Biochemist: Our starting design is a 93-residue minibinder, and its target is a bacterial four helix bundle protein.

Starting design: SSERDLKDLKEDLKEMLKYLKNYKKSKKNGGSHHGSSGSGESLFKNPDVLFEVAKEILPVAKAAVEKYSDSDNKELLEEVKELIEELEKFLKQ

Target: MARYEHLPIFKDVYDFNLHFFKLSRGFPKDIKYGLSQEIKEQTSLLLDQIILANDNIDKRQYLKKAESCIELIKIKTRMLRDLEVLSIKSYGFIFAWLIKISKQITAWKTWSEKEH

Co-folded model of the target and the binder:
């Protein structure tokens, strides 16, 4: 059993990825294959950084990159709201999800910095 | 439509205020909390997240009201404005 699959942050990002993929099926074509794809790519990269952070004793570089990924996802998701692709309800729900992920990354990064 | 968008906004603001008021009541009584992933309502029960979501939604809601300021349904528009004001007051504490 892979140890990263038990991390709450991995589950949250994995489930966000599935949710966003399903949600994006209803987006306009230019958004679906543009901005939505960019969000999916950043989410995939974020999962990679979580796996690498879990697999390495010194986690700092991976968690710094993870922070960058989640910030880009937040910005691009706000763009979806500003373009009115997302309802205010959907945006609020997604933003809550992203904040929960972001706080876990920050906590883990802070912990890793104290250990090195 | 603008009326559909305003109705959705009204319901979202009401639900958000409900969770904020429940948190304030629970905090005063020393209640504990927990969160689980995968549910929107469980996400709003996390106080560290709830306040950040409210802060983010407020300018979005104000922009929506401004966009629809000429709506024929002035009663709905006023209801939404009142909910925005209530949210602002709550966030200032």
């Amino acid at each position: 059993m892979a140890r990263y699959e038990h991390l709450p942050i991995f589950k949250d990002v994995y489930d966000f990825n599935l949710h966003f993929f399903k949600l994006s099926r209803g987006f306009p074509k230019d958004i679906k294959y543009g901005l939505s794809q960019e969000i999916k790519e950043q989410t995939s990269l974020l999962l990679d950084q979580i796996i690498l952070a879990n697999d390495n004793i010194d986690k700092r570089q991976y968690l710094k990159k993870a922070e960058s990924c989640i910030e880009l996802i937040k910005i691009k998701t706000r763009m979806l709201r500003d373009l009115e692709v997302l309802s205010i309800k959907s945006y609020g729900f997604i933003f809550a999800w992203l904040i929960k992920i972001s706080k876990q990354i920050t906590a883990w990064k802070t912990w890793s910095e104290k250990e090195h | 439509s603008s009326e559909r968008d305003l109705k959705d906004l009204k319901e979202d603001l009401k639900e958000m205020l409900k969770y904020l008021k429940n948190y304030k009541k629970s905090k005063k009584n020393g209640g504990s909390h927990h969160g689980s992933s995968g549910s929107g309502e469980s996400l709003f029960k996390n106080p560290d997240v709830l306040f950040e979501v409210a802060k983010e939604i407020l300018p979005v809601a104000k922009a929506a009201v401004e966009k629809y300021s000429d709506s024929d349904n002035k009663e709905l528009l006023e209801e939404v404005k009142e909910l925005i004001e209530e949210l602002e007051k709550f966030l200032k504490q």

How does the binder sit?

Structural biologist: Every structure and binding effect I describe is computed, not measured. The binder's helix 3 lies along a target helix, with Val49, Glu52, Val53, Ile57 and Val60 covering the stretch from target Ile88 to Ile99. Binder Glu56 forms a salt bridge with target Arg78, hydrogen-bonds to Tyr91 and rests against Tyr91 and Phe95, while binder Lys67 pairs with target Glu84. The binder's helix 1 contributes Leu9 and Asp12, and its helix 2 contributes Leu43.

Biochemist: Does the variant with Leu9 to Met, Leu43 to Tyr, Val49 to Phe and Glu56 to Met bind less or more avidly than the start?

Structural biologist: Far less avidly, by prediction. It has no reliable placement on the target, so its contacts are unknown. Losing the polar partners of Glu56 could matter, as could crowding two new rings near target Ala96.

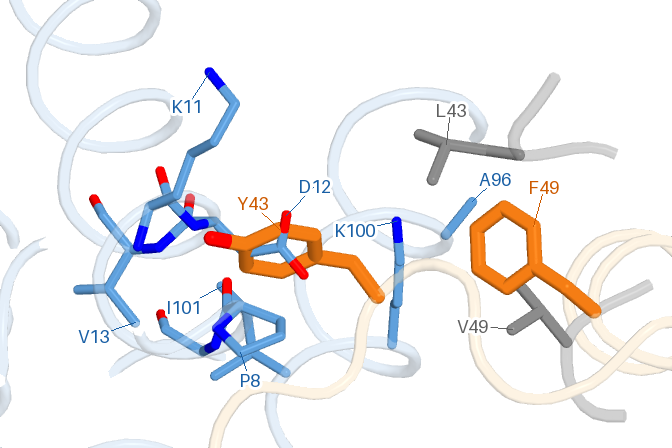
Leu43 to Tyr and Val49 to Phe are overlaid on the earlier pose near target Ala96, Lys100 and Ile101, with old side chains gray, new ones orange and target residues blue. Throughout, dashed lines are the polar contacts of just the one model drawn; some don't hold up in repeat predictions, and the text doesn't count them.

Biochemist: Is binding better with Asp12 to Phe, Phe44 to Ile, Glu56 to Ala and Ala64 to Gly?

Structural biologist: No, it is predicted to be worse. Phe12 and Ile44 both reach target Phe93, and Gly64 gives up a faint touch on target Ile88. Ala56 still meets target Phe95 but loses Arg78 and Tyr91, which may outweigh the new packing.

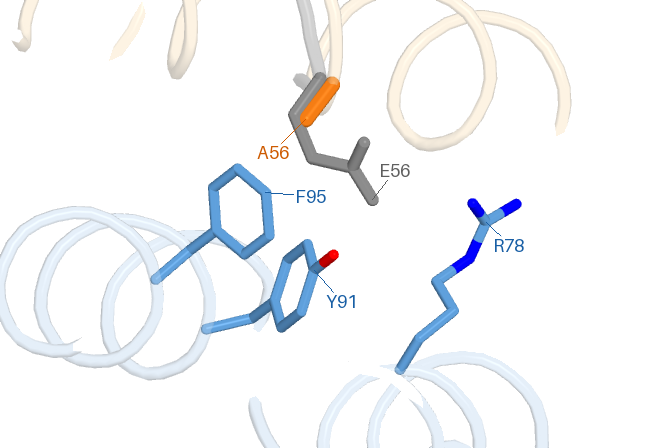
Glu56 to Ala is shown with target Arg78, Tyr91 and Phe95.

Biochemist: Does combining Asp12 to Gln, Leu43 to Met, Glu56 to Ile and Lys67 to Leu enhance affinity?

Structural biologist: No, predicted affinity is greatly diminished, and no dependable binding position emerges. The charges that paired with target Arg78 and Glu84 are both gone, a plausible cause, though the substitutions cannot be separated.

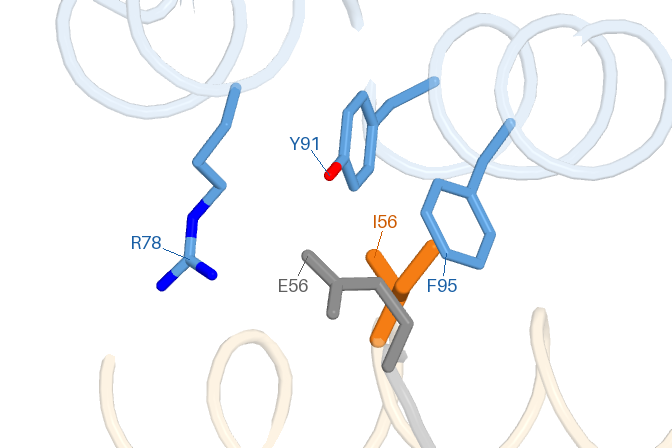
Glu56 to Ile is overlaid on the earlier pose beside target Arg78, Tyr91 and Phe95.

Biochemist: Does Glu56 to Phe alone improve recognition of the target?

Structural biologist: No, modelled recognition worsens sharply, and the docking is again uncertain. A ring might seem suited to target Tyr91 and Phe95, but it cannot replace the salt bridge or hydrogen bond. I infer that this site favors the carboxylate.

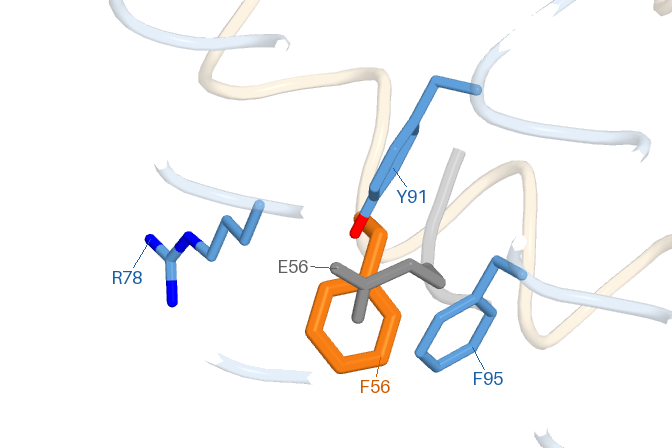
Glu56 to Phe appears with target Arg78, Tyr91 and Phe95.

Biochemist: Is the variant with Asp5 to Glu, Leu9 to Val, Ser37 to Gly and Ile57 to Met a stronger binder?

Structural biologist: No, it is expected to be weaker. Val9 keeps target Ile88, Met57 keeps target Ile88, Tyr91 and Gly92, and loop position 37 has no lasting contact either way. The longer Glu5 brings negative charge near target Glu84, so repulsion may contribute.

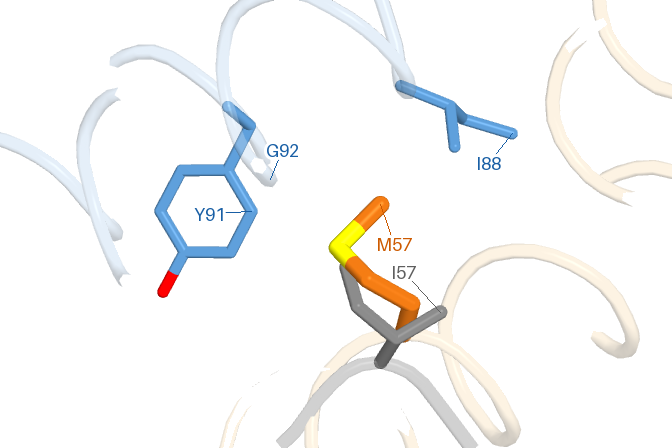
Ile57 to Met is shown with target Ile88, Tyr91 and Gly92.

Biochemist: With Asp12 to Phe alone, does the design bind less or more avidly?

Structural biologist: More avidly, the prediction says, making this the best design so far. Asp12 lies against target Lys89 and hydrogen-bonds to its backbone. Phe12 gives up that bond but spreads across target Lys89, Gly92 and Phe93. Glycine has no side chain, which probably leaves room for the ring to bury nonpolar surface.

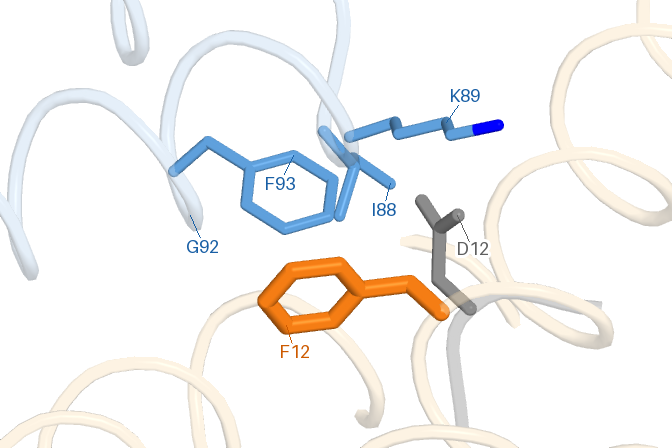
Asp12 to Phe is shown with target Ile88, Lys89, Gly92 and Phe93.

Biochemist: Does that design bind better with Asp8 to Gln and Val60 to Ile?

Structural biologist: Yes, predicted binding is better, and both carry forward. In helix 1, Asp8 only grazes target Ser87 and Lys89, whereas Gln8 hydrogen-bonds to Ser87. Ile60, one carbon larger than valine, keeps target Arg81 and Ile88 and adds Arg78 and Tyr91, apparently filling spare room. Either substitution could supply the gain.

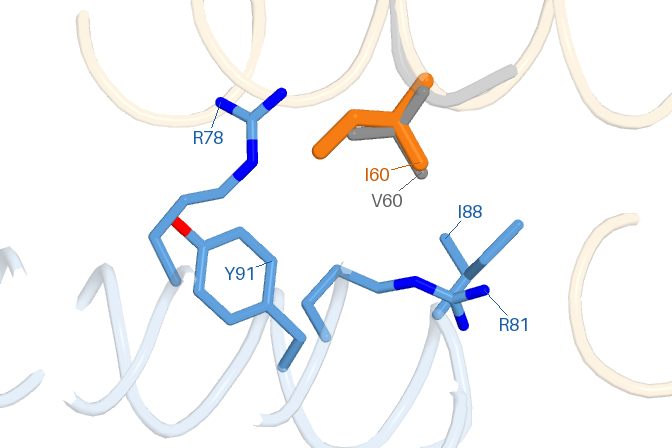
Val60 to Ile appears with target Arg78, Arg81, Ile88 and Tyr91.

Biochemist: Do Phe12 to Asp, Gly40 to Phe, Val49 to Asp and Val53 to Leu enhance affinity over the best design so far?

Structural biologist: No, computed affinity is much diminished. Phe40 meets target Gly92 and Phe93, Leu53 trades target Ala96 for Gly92, and Asp49 exchanges nonpolar packing for a salt bridge with target Lys103. The binder shifts, pairing its Glu15 with target Lys89 but losing the Gln8 hydrogen bond. Removing the helpful Phe12 ring probably explains part of the drop.

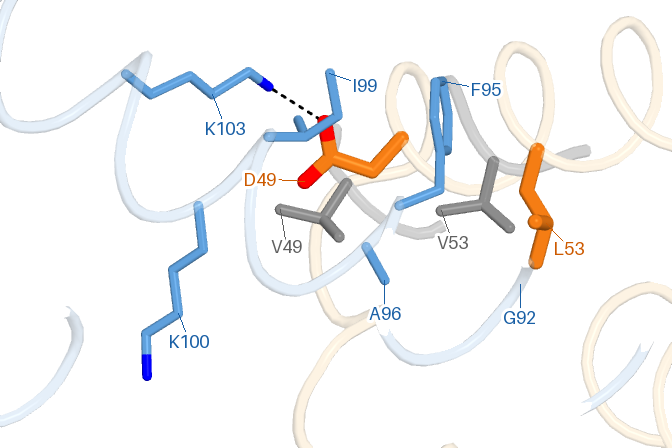
Val49 to Asp and Val53 to Leu are shown with target Gly92, Phe95, Ala96 and Lys103.

Biochemist: Is the Lys92 to Ala variant a stronger binder?

Structural biologist: No, it is predicted to be equivalent, so lysine stays. Neither side chain at this position in the binder's helix 4 engages the target.

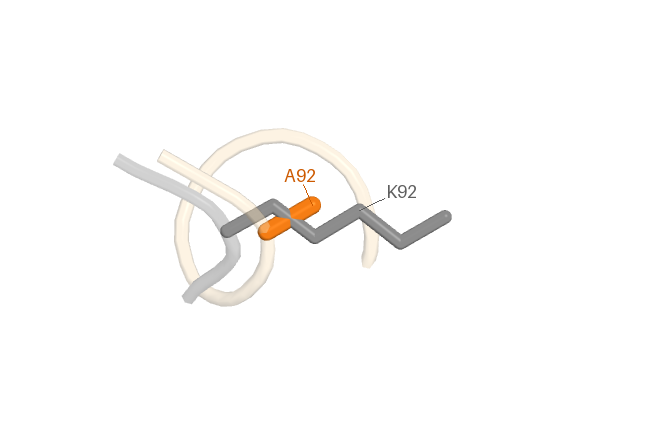
Lys92 to Ala is shown with no target residue close enough to draw.

Biochemist: Do Phe12 to Met, Glu15 to Tyr, Gly40 to Ile and Val49 to Tyr make binding less or more avid?

Structural biologist: Far less avid, as modelled. Binder positions 12 and 15 both leave target Phe93, although Ile40 reaches it and Trp97. Tyr49 moves off target Ala96 and Ile99 to lie against Lys100 and Lys103, and binder Gln8 and Asp48 lose contacts. Position 49 may need a compact nonpolar residue, but it does not change alone.

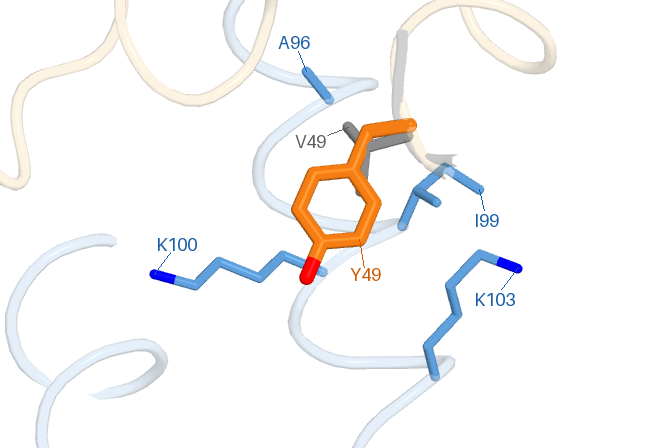
Val49 to Tyr appears with target Ala96, Ile99, Lys100 and Lys103.

Biochemist: Is binding better with Asp5 to Leu?

Structural biologist: No, it is predicted to be worse. Neither residue holds a target contact from this spot in helix 1. The bond from Gln8 to target Ser87 disappears, but the contacts offer no direct explanation.

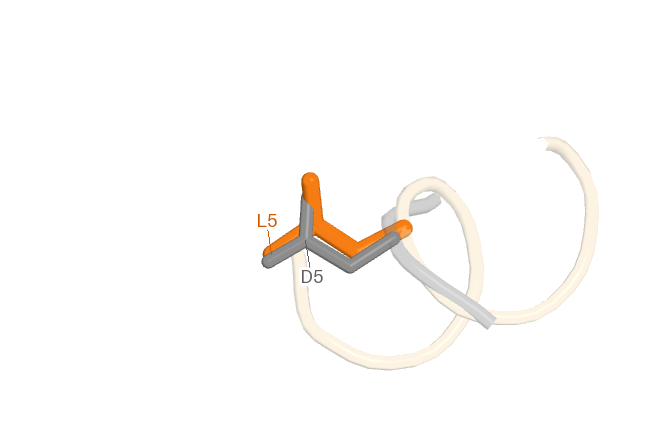
Asp5 to Leu is shown with no target residue in drawing range.

Biochemist: Does the variant with Glu15 to Ile, Leu43 to Val, Glu52 to Phe and Val53 to Met show enhanced affinity?

Structural biologist: No, expected affinity is diminished. Ile15 keeps target Phe93, but the shorter Val43 loses target Trp97, and Phe52 touches target Lys103 without the former salt bridge. Met53 adds target Ile99, while binder Glu56 and Ile57 lose packing against target Tyr91. The extra bulk may unseat helix 3.

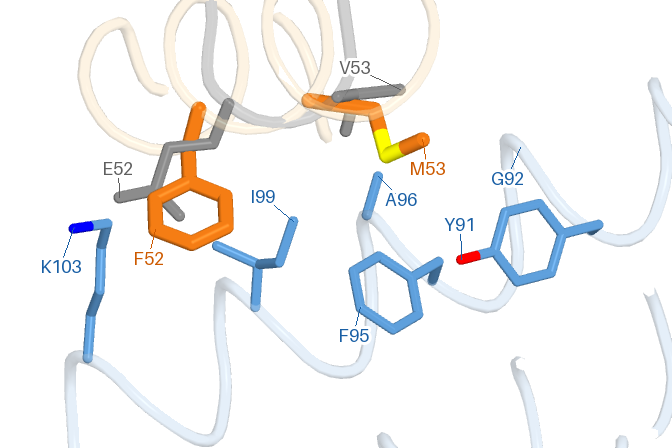
Val53 to Met and Glu52 to Phe are shown with target Phe95, Ala96, Ile99 and Lys103.

Biochemist: Does Leu9 to Val alone improve recognition?

Structural biologist: No, predicted recognition is essentially unaffected, and leucine stays. Either side chain covers target Ile88. Phe12 trades target Phe93 for Ile88, and Gln8 loses its hydrogen bond, which suggests that bond is dispensable.

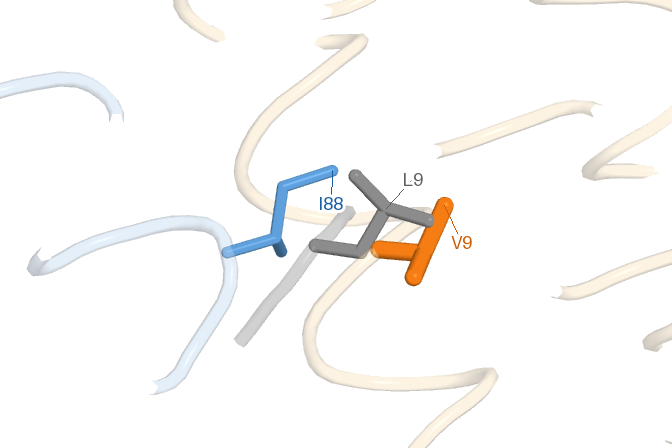
Leu9 to Val appears beside target Ile88.

Biochemist: Do Gly40 to Leu, Asn46 to Asp, Glu52 to Ala and Glu85 to Lys make a stronger binder?

Structural biologist: Yes, stronger by prediction, and this becomes the best design so far. From helix 2, Leu40 now covers target Phe93 together with Leu43, as binder Phe12 and Phe44 release it. Ala52 keeps target Ile99 but gives up the salt bridge to Lys103, which pairs instead with the binder's Asp46, in a loop, and Asp48. Lys85, in helix 4, makes no lasting contact. Both the packing and the charge pairing could help, and neither is isolated.

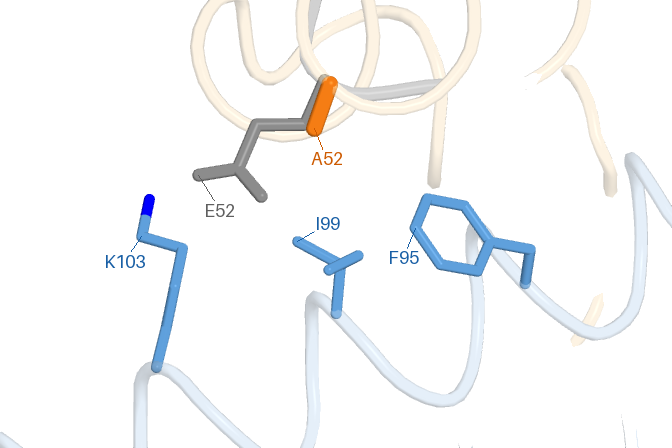
Glu52 to Ala is shown with target Phe95, Ile99 and Lys103.

Biochemist: Does the Glu41 to Ala variant bind less or more avidly than that design?

Structural biologist: About equally avidly, as computed, so it is not kept. This helix 2 position has no stable target contact before or after. Binder Ser37 gains a hydrogen bond to the target's Asp12, without evident benefit.

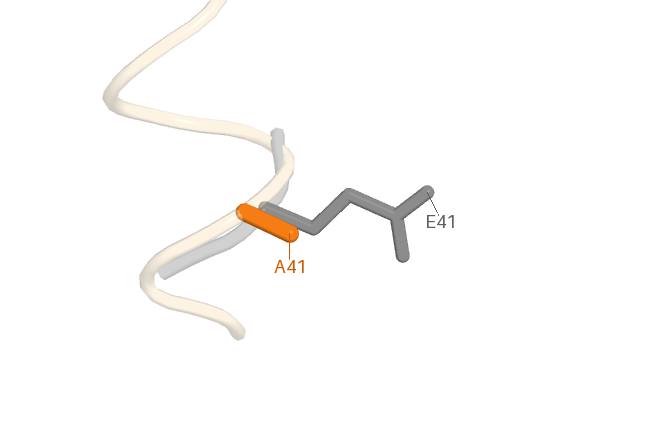
Glu41 to Ala appears with no target residue near enough to draw.

Biochemist: Is binding better with Lys14 to Gln?

Structural biologist: No, predicted binding is about the same, and lysine stays. Neither residue engages the target from this spot in helix 1, and the same Ser37 hydrogen bond appears.

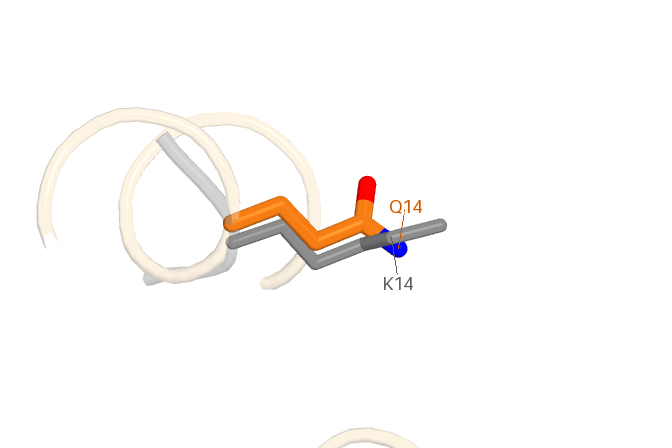
Lys14 to Gln is shown without any nearby target residue.

Biochemist: Does Leu40 to Ile enhance affinity?

Structural biologist: No, modelled affinity is comparable, so leucine remains. Both isomers lie against target Phe93, suggesting that this contact tolerates either branching pattern.

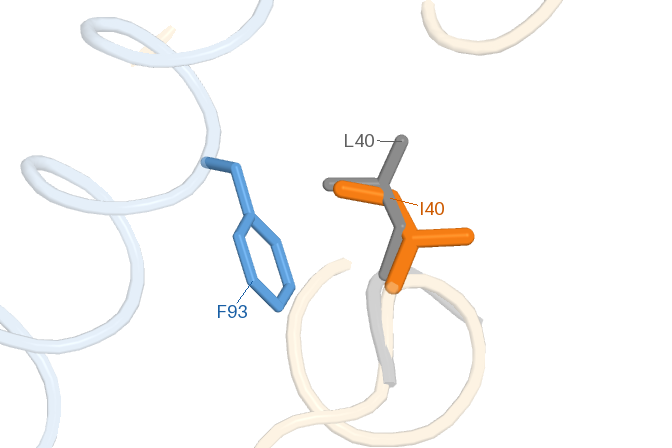
Leu40 to Ile appears beside target Phe93.

Biochemist: Which design is best overall?

Structural biologist: The one carrying Asp8 to Gln, Asp12 to Phe, Gly40 to Leu, Asn46 to Asp, Glu52 to Ala, Val60 to Ile and Glu85 to Lys. It is predicted to bind far better than the start, with a confidently modelled interface.

Its sequence is: SSERDLKQLKEFLKEMLKYLKNYKKSKKNGGSHHGSSGSLESLFKDPDVLFAVAKEILPIAKAAVEKYSDSDNKELLEEVKELIKELEKFLKQ

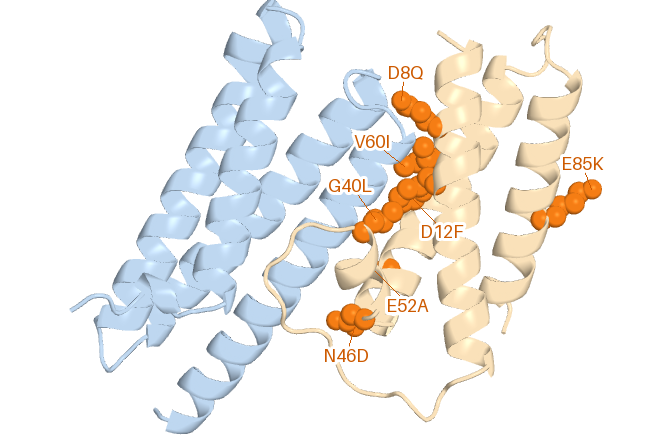
The whole final complex shows the target in pale blue and the binder in pale orange, with side chains that differ from the start as orange spheres.

Biochemist: What does this target want from a binder?

Structural biologist: The predictions favor nonpolar cover along the target helix from Ile88 to Lys100. The clearest gain is binder Phe12 over target Lys89 and Gly92. Binder Leu9, Ile57 and Ile60 surround target Ile88, leucine or isoleucine at binder position 40 joins Leu43 on target Phe93, and the compact Val49, Ala52 and Val53 fit around target Ala96 and Ile99.

They also favor complementary charges around that strip: above all binder Glu56 facing target Arg78 and Tyr91, with binder Asp46 and Asp48 at target Lys103 and binder Lys67 at target Glu84.

They argue against any nonpolar replacement for Glu56, and against leucine at binder position 5. Less certainly, since these changes come in groups, they disfavor bulk at binder positions 49 and 53, charge at 49, and an acidic side chain reaching toward target Glu84.